# Reading a minibinder's interface with phosphoribosylpyrophosphate synthetase

A phenylalanine on a loop of the target, phosphoribosylpyrophosphate synthetase from Chitinophagaceae, meets both helices of a 65-residue minibinder. Every structure and outcome here is a computer prediction of how the two fit together, and none is measured.

Target sequence: MKTYDNLVDAINDLKASGYTTDFNLAFDQITCADTGICLLPSQFEIVAHHRFEGDTDPSNSSVLYVIESLDHTMKGILINAYGMYSDSLSDEMIGKLSVHER

Starting binder: NERRRLIRRLIREIEGLIHQIRFLARLLRQAIRSGASEEAIRTIRNNLEGTIRYLFSVIAELAAV

Folding the sequences together gives this model.
Amino acid sequence: MKTYDNLVDAINDLKASGYTTDFNLAFDQITCADTGICLLPSQFEIVAHHRFEGDTDPSNSSVLYVIESLDHTMKGILINAYGMYSDSLSDEMIGKLSVHER
Amino acid sequence: NERRRLIRRLIREIEGLIHQIRFLARLLRQAIRSGASEEAIRTIRNNLEGTIRYLFSVIAELAAV
């Protein structure tokens, strides 16, 4: 599994690897920043994730999700840095984004 | 009641969006200072702008409640 030292390096590498869609996080879905097309949790797959800790400041913590739409038309990245405000998302979105707690 | 629950949800969503915006703004400053590629800077800026647009839509929804 590929690892990255920081979020910027991850963005560069994933964009170069074809994950070019920029997704935005919303309450109960993700949206493509350029088109406004929405994907519900049932419509996308998280194929990898990368955590970036701020060591001593949880407000600097983030997760980058590598996403493919289930219809295979979109590949991209989603940045979640809600931190302590993660409960501002719907239960379905929280469940989807909490895929790896082991 | 349902109206109060909706108002609370929208307020919490606004709080999360503000936190996300602050994170992306810091990341953008770091990327510029470190001389990150134009593509990385554009990606971060696009994420920031999209998050700001969504924040305004949530604020508008709250004002209409």

Each round makes substitutions in the best design so far and is compared with it.

## Round 1: L24→Y

Binder L24, on the first helix, only grazes target strand residue I79. Does L24→Y disrupt association?

No, predicted association is promoted, and Y24 carries forward. The tyrosine rests against target I79 and hydrogen-bonds to its backbone, probably benefiting from both a larger surface and a hydroxyl.

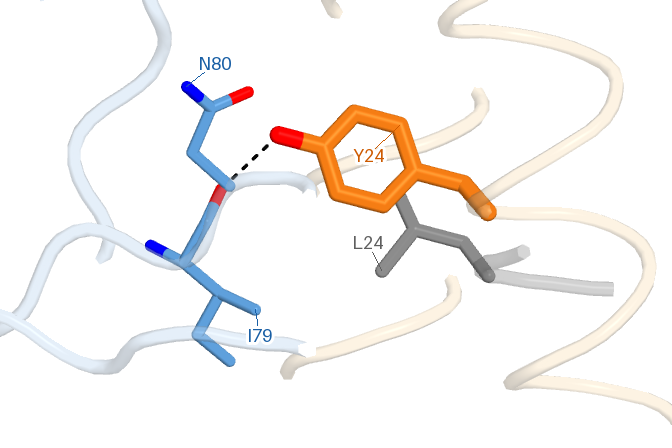
L24→Y with target I79 and N80, showing the old side chain in gray, the new in orange and target residues in blue. In every panel, a dashed line is a polar contact in that particular model; the text goes by what most predictions agree on, which may be fewer bonds.

## Round 2: E13→D/G16→Q/Y24→L

On the first helix, E13 touches target F27 and S88, G16 skims target S86 and S88, and Y24 bonds to target I79. Would you keep this variant or drop it?

Drop it; predicted binding suffers badly. Q16 reaches target S88, but D13 has no lasting contact and L24 lacks the backbone bond. Undoing the tyrosine likely explains part of the loss.

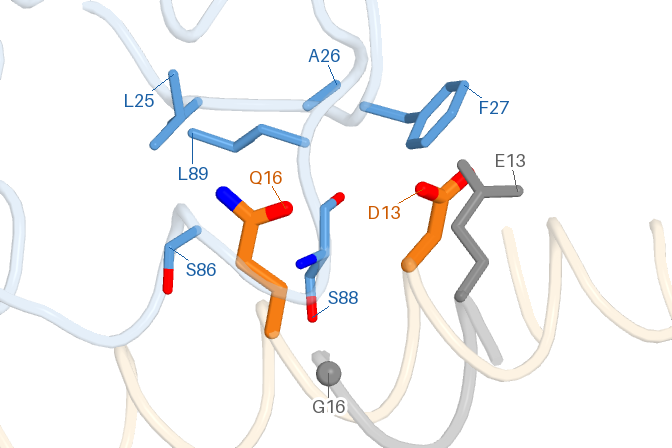
G16→Q/E13→D with target L25, A26, F27, S86, S88 and L89.

## Round 3: G16→Y/A40→I/N46→K

G16 lies near target S88. On the second helix, A40 touches target V8 and I11, and N46 hydrogen-bonds to target D22. Is this binder better, worse or equivalent?

Worse, as modelled. Y16 bonds to target N80, I40 adds target N12, and K46 forms salt bridges with target D22 and D34. However, the binder's loop loses contacts with target V8 and N12, perhaps displaced by the added bulk.

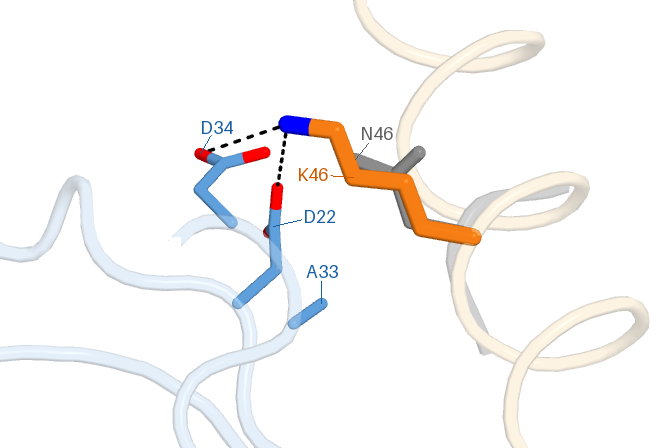
N46→K with target D22, A33 and D34.

## Round 4: E15→R

E15, on the first helix, has no lasting target contact. Does reversing its charge disrupt association?

No, predicted association is essentially unaffected, and E15 stays. R15 finds no partner either, which probably explains the tie, although binder N47 gains a bond to the backbone of target F23.

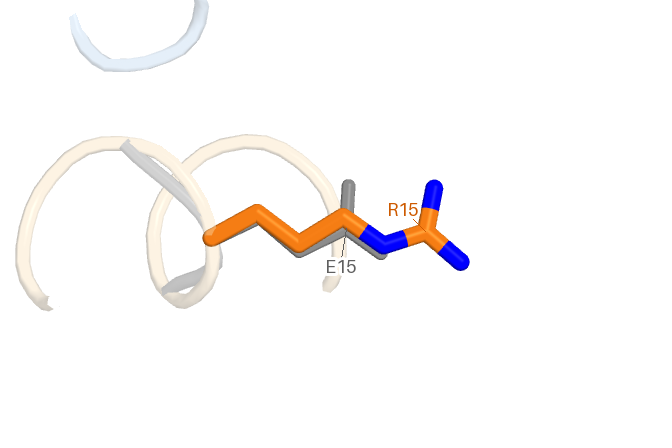
E15→R, with no target residue near enough to draw.

## Round 5: F23→Q/T43→R/N47→L

Binder F23, on the first helix, rests against target S62, N80 and A81. On the second, T43 touches target I11 and bonds to target K15 and D22, while N47's backbone bonds to target N24. Keep or drop?

Drop it; computed binding falls sharply. The binder shifts, with R43 forming a salt bridge to target D22 and L47 touching target D22 and I79. Q23 retains only target A81. Lost aromatic packing and crowding at the strand may both contribute.

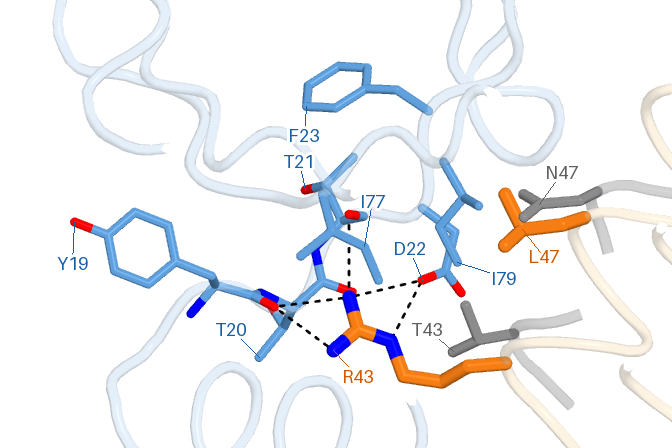
T43→R/N47→L with target Y19 through F23, I77 and I79.

## Round 6: A60→R

A60, late in the second helix, does not engage the target. Is A60→R better, worse or equivalent?

Equivalent by prediction, so A60 remains. Arginine makes no lasting contact either, suggesting that this position lies outside the interface.

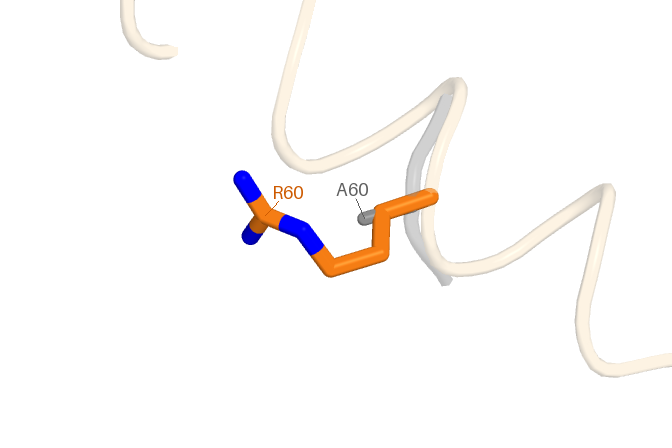
A60→R, with no target residue within drawing range.

## Round 7: R12→N/Q20→A/A36→V/E39→W

R12 and E39, on different helices, form salt bridges with target D87 and K15 respectively. Q20 bonds to target N80, and loop residue A36 touches target V8. Do these substitutions disrupt association?

Yes, predicted association is severely disrupted. N12's backbone bonds to target S88, A20 meets target A81 and Y82, V36 keeps target V8, and W39 lies against target K15 and A16. Both salt bridges vanish, a plausible cost, though no single substitution can be blamed.

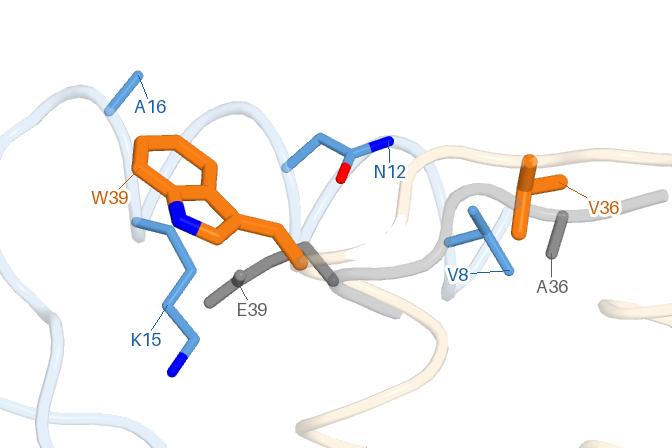
E39→W/A36→V with target V8, N12, K15 and A16.

## Round 8: R9→K

R9, early in the first helix, leans on the target's loop phenylalanine, F27. Would you keep R9→K?

Either way; predicted binding hardly shifts, and R9 stays. Lysine touches the same ring, so either long side chain apparently offers enough hydrocarbon surface.

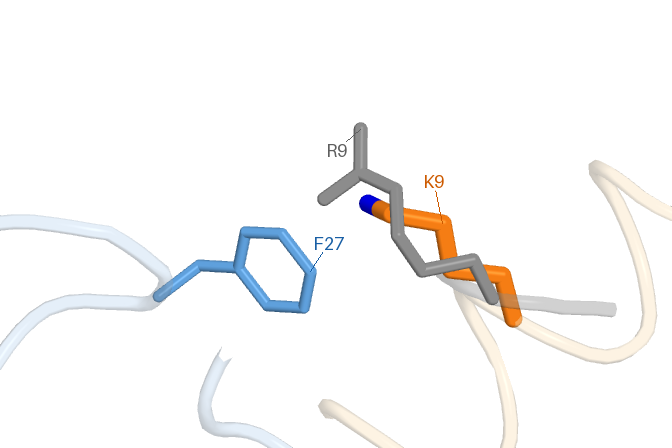
R9→K with target F27.

## Round 9: N1→S/E15→R/T43→G

Terminal N1 and helical E15 have no regular partners, while T43 contacts target I11, K15 and D22. Better, worse or equivalent?

A better predicted binder, and all three carry forward. S1 stays free, R15 now touches target Y85, and G43 gives up threonine's hydrogen bonds. Binder R12 and H19 gain bonds to the target backbone, but the contacts do not clearly explain the improvement.

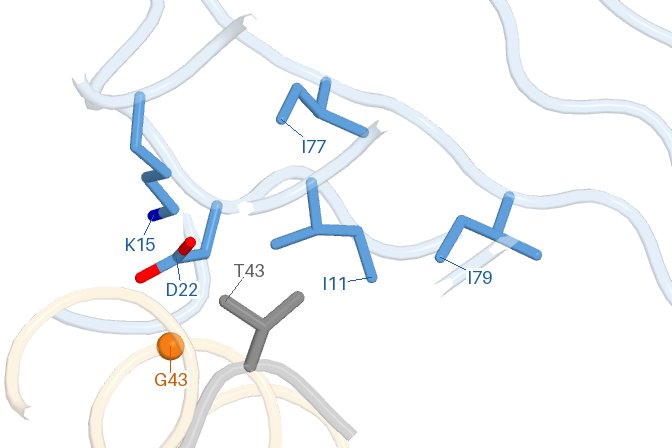
T43→G with target I11, K15, D22, I77 and I79.

## Round 10: Q20→L/L27→A/G43→T/Y54→I

On the first helix, Q20 bonds to the backbone of target I79 and A81, and L27 touches target L7. On the second, G43 skims target K15 and D22, and Y54 contacts target A26 and F27. Is association disrupted?

No, modelled association is promoted, and all four carry forward. L20 settles against target N80 and A81, and T43 regains its bonds to target K15 and D22. A27 loses contact, and I54 keeps only target A26. Leucine packing and the restored bonds may outweigh the losses, but their effects cannot be separated.

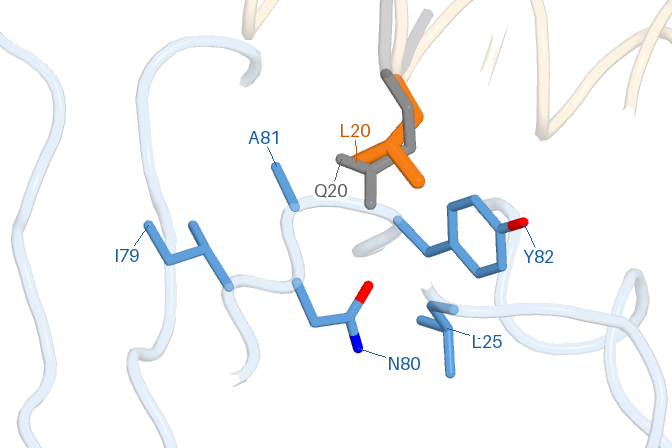
Q20→L with target L25 and I79 through Y82.

## Round 11: N47→R

N47, midway along the second helix, brushes target strand residues F23, N24 and I79. Keep this variant or drop it?

Drop it; predicted binding is far worse. The binder cannot be placed reliably, so its contacts are unknown. Arginine may be too large for a position so close to the strands.

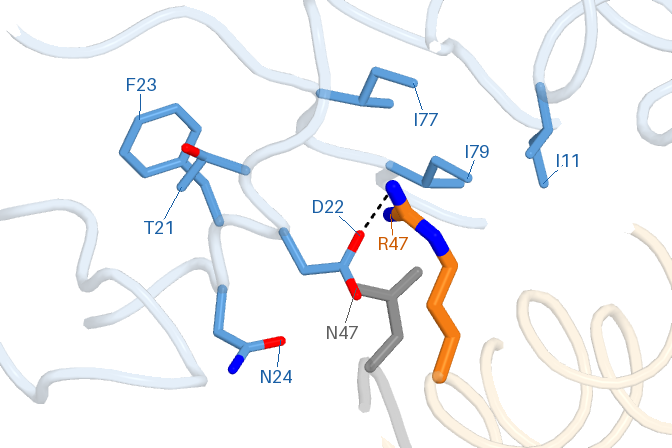
N47→R with target I11, T21 through N24, I77 and I79.

## Round 12: R12→P/R15→K/R26→L

Along the first helix, R12 pairs with target D87, R15 currently has no firm partner, and R26 bonds to target S59 and N60. Better, worse or equivalent?

Worse, by prediction. P12 touches target D87 without a salt bridge, K15 grazes target Y85, and L26 loses contact. Missing polar bonds are a likely cause, and proline may also strain the helix.

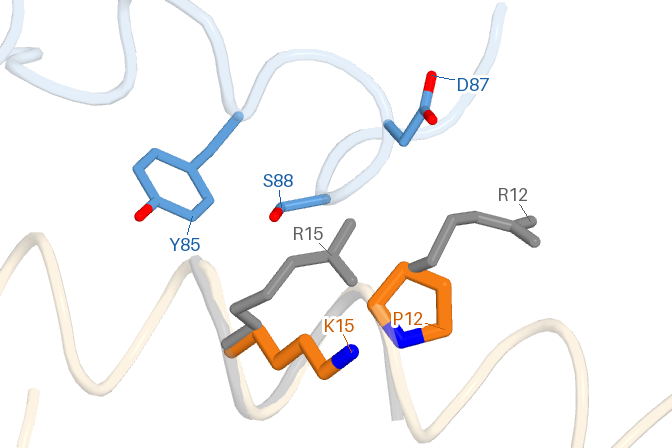
R12→P/R15→K with target Y85, D87 and S88.

## Round 13: E13→P/F23→Y/N46→Y

E13 touches target F27, binder F23 nestles among target L7, N60, S62 and A81, and N46 bonds to target D22 and N24. Does this combination disrupt association?

Yes, computed association is disrupted. P13 keeps its contact, Y23 bonds to target S62 but leaves target L7, and Y46 touches only target D34. Binder R12 also loses its salt bridge, possibly because the neighboring proline distorts the helix.

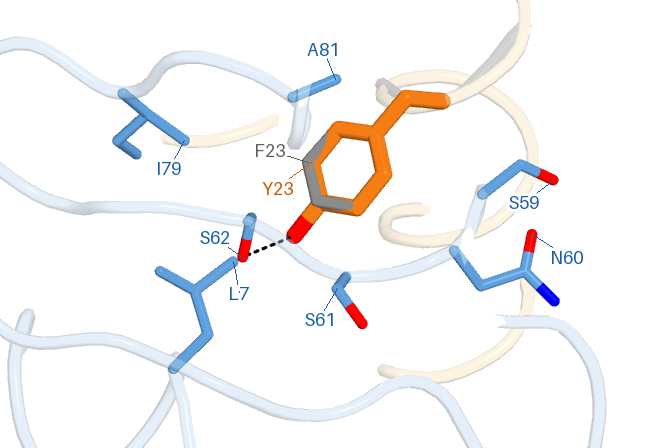
F23→Y with target L7, S59 through S62, I79 and A81.

## Round 14: G16→Y/T43→R/N47→S

G16 sits near target S88, T43 bonds to target K15 and D22, and N47 skims the target's strands. Would you keep this one?

Drop it; expected binding suffers greatly. Y16 touches target L25, Y85, S88 and L89, R43 pairs with target D22, and S47's backbone bonds to target N24. These added contacts do not explain the decline, though crowding at binder positions 16 and 43 would fit earlier rounds.

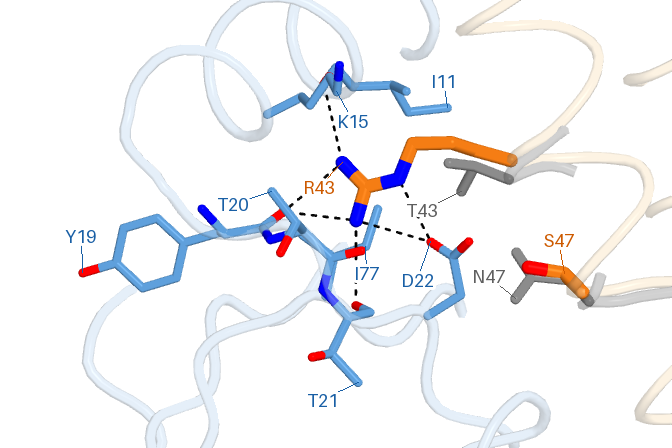
T43→R/N47→S with target I11, K15, Y19 through D22 and I77.

## Round 15: R12→N/Y24→V/A36→V

R12 pairs with target D87, Y24 bonds to target I79, and A36 touches target V8. Better, worse or equivalent?

A far worse predicted binder. It shifts position, with N12 meeting target Y85, V24 scarcely reaching target I79, and V36 grazing target N12. Losing both the salt bridge and the tyrosine's bond probably loosens the first helix.

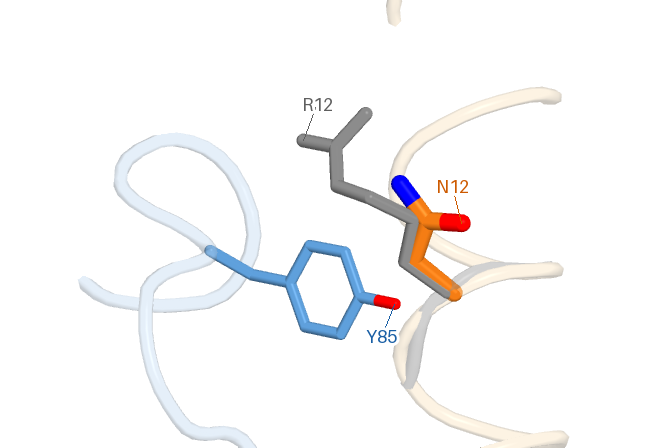
R12→N with target Y85, the old binder overlaid on the new pose.

## Round 16: R9→V/R12→K/G16→F/A40→K

R9 touches target F27 and R12 pairs with target D87. G16 skims target S88, while A40 lies near target V8, I11 and N12. Do these substitutions disrupt association?

Yes, predicted association is heavily disrupted, and no dependable arrangement emerges. Large side chains at two close-fitting positions may be responsible, but there are no contacts to confirm it.

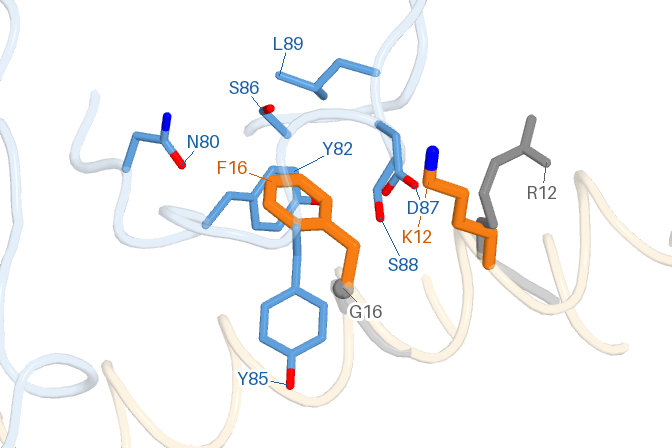
R12→K/G16→F overlaid on the earlier design's pose, with target N80, Y82 and Y85 through L89.

## Which design ranks highest?

The round 10 design does, with predicted binding far better than the start's and a confidently modelled interface. It carries N1→S/E15→R/Q20→L/L24→Y/L27→A/Y54→I.

Final binder: SERRRLIRRLIREIRGLIHLIRFYARALRQAIRSGASEEAIRTIRNNLEGTIRILFSVIAELAAV

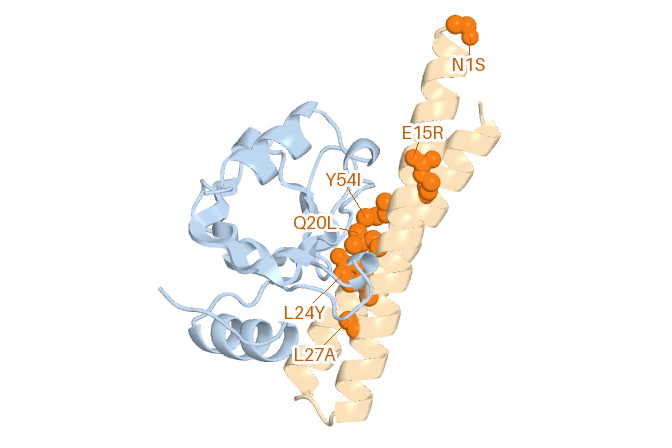
The final complex, with the target pale blue, the binder pale orange and side chains that differ from the start as orange spheres.

## What does this target want from a binder?

On the first helix, the predictions favor Y24 against target I79, the only gain traced to a single substitution. Combined substitutions suggest a nonpolar L20 and an aromatic F23 around target A81, flanked by arginines: R12 for target D87 and R26 for target S59 and N60. Either arginine or lysine at position 9 suits target F27.

On the second helix, the favored design offers acidic E39 to target K15, compact polar T43 and N46 to target D22, and isoleucines 44 and 54 to target I11 and A26. Glycine at 43 also appears in an improved variant, and binder positions 15 and 60 tolerate arginine.

The predictions disfavor arginine at binder position 47 most directly. With less certainty, they argue against bulk at 16 and 40, arginine at 43, and proline within the first helix, even where such variants add contacts.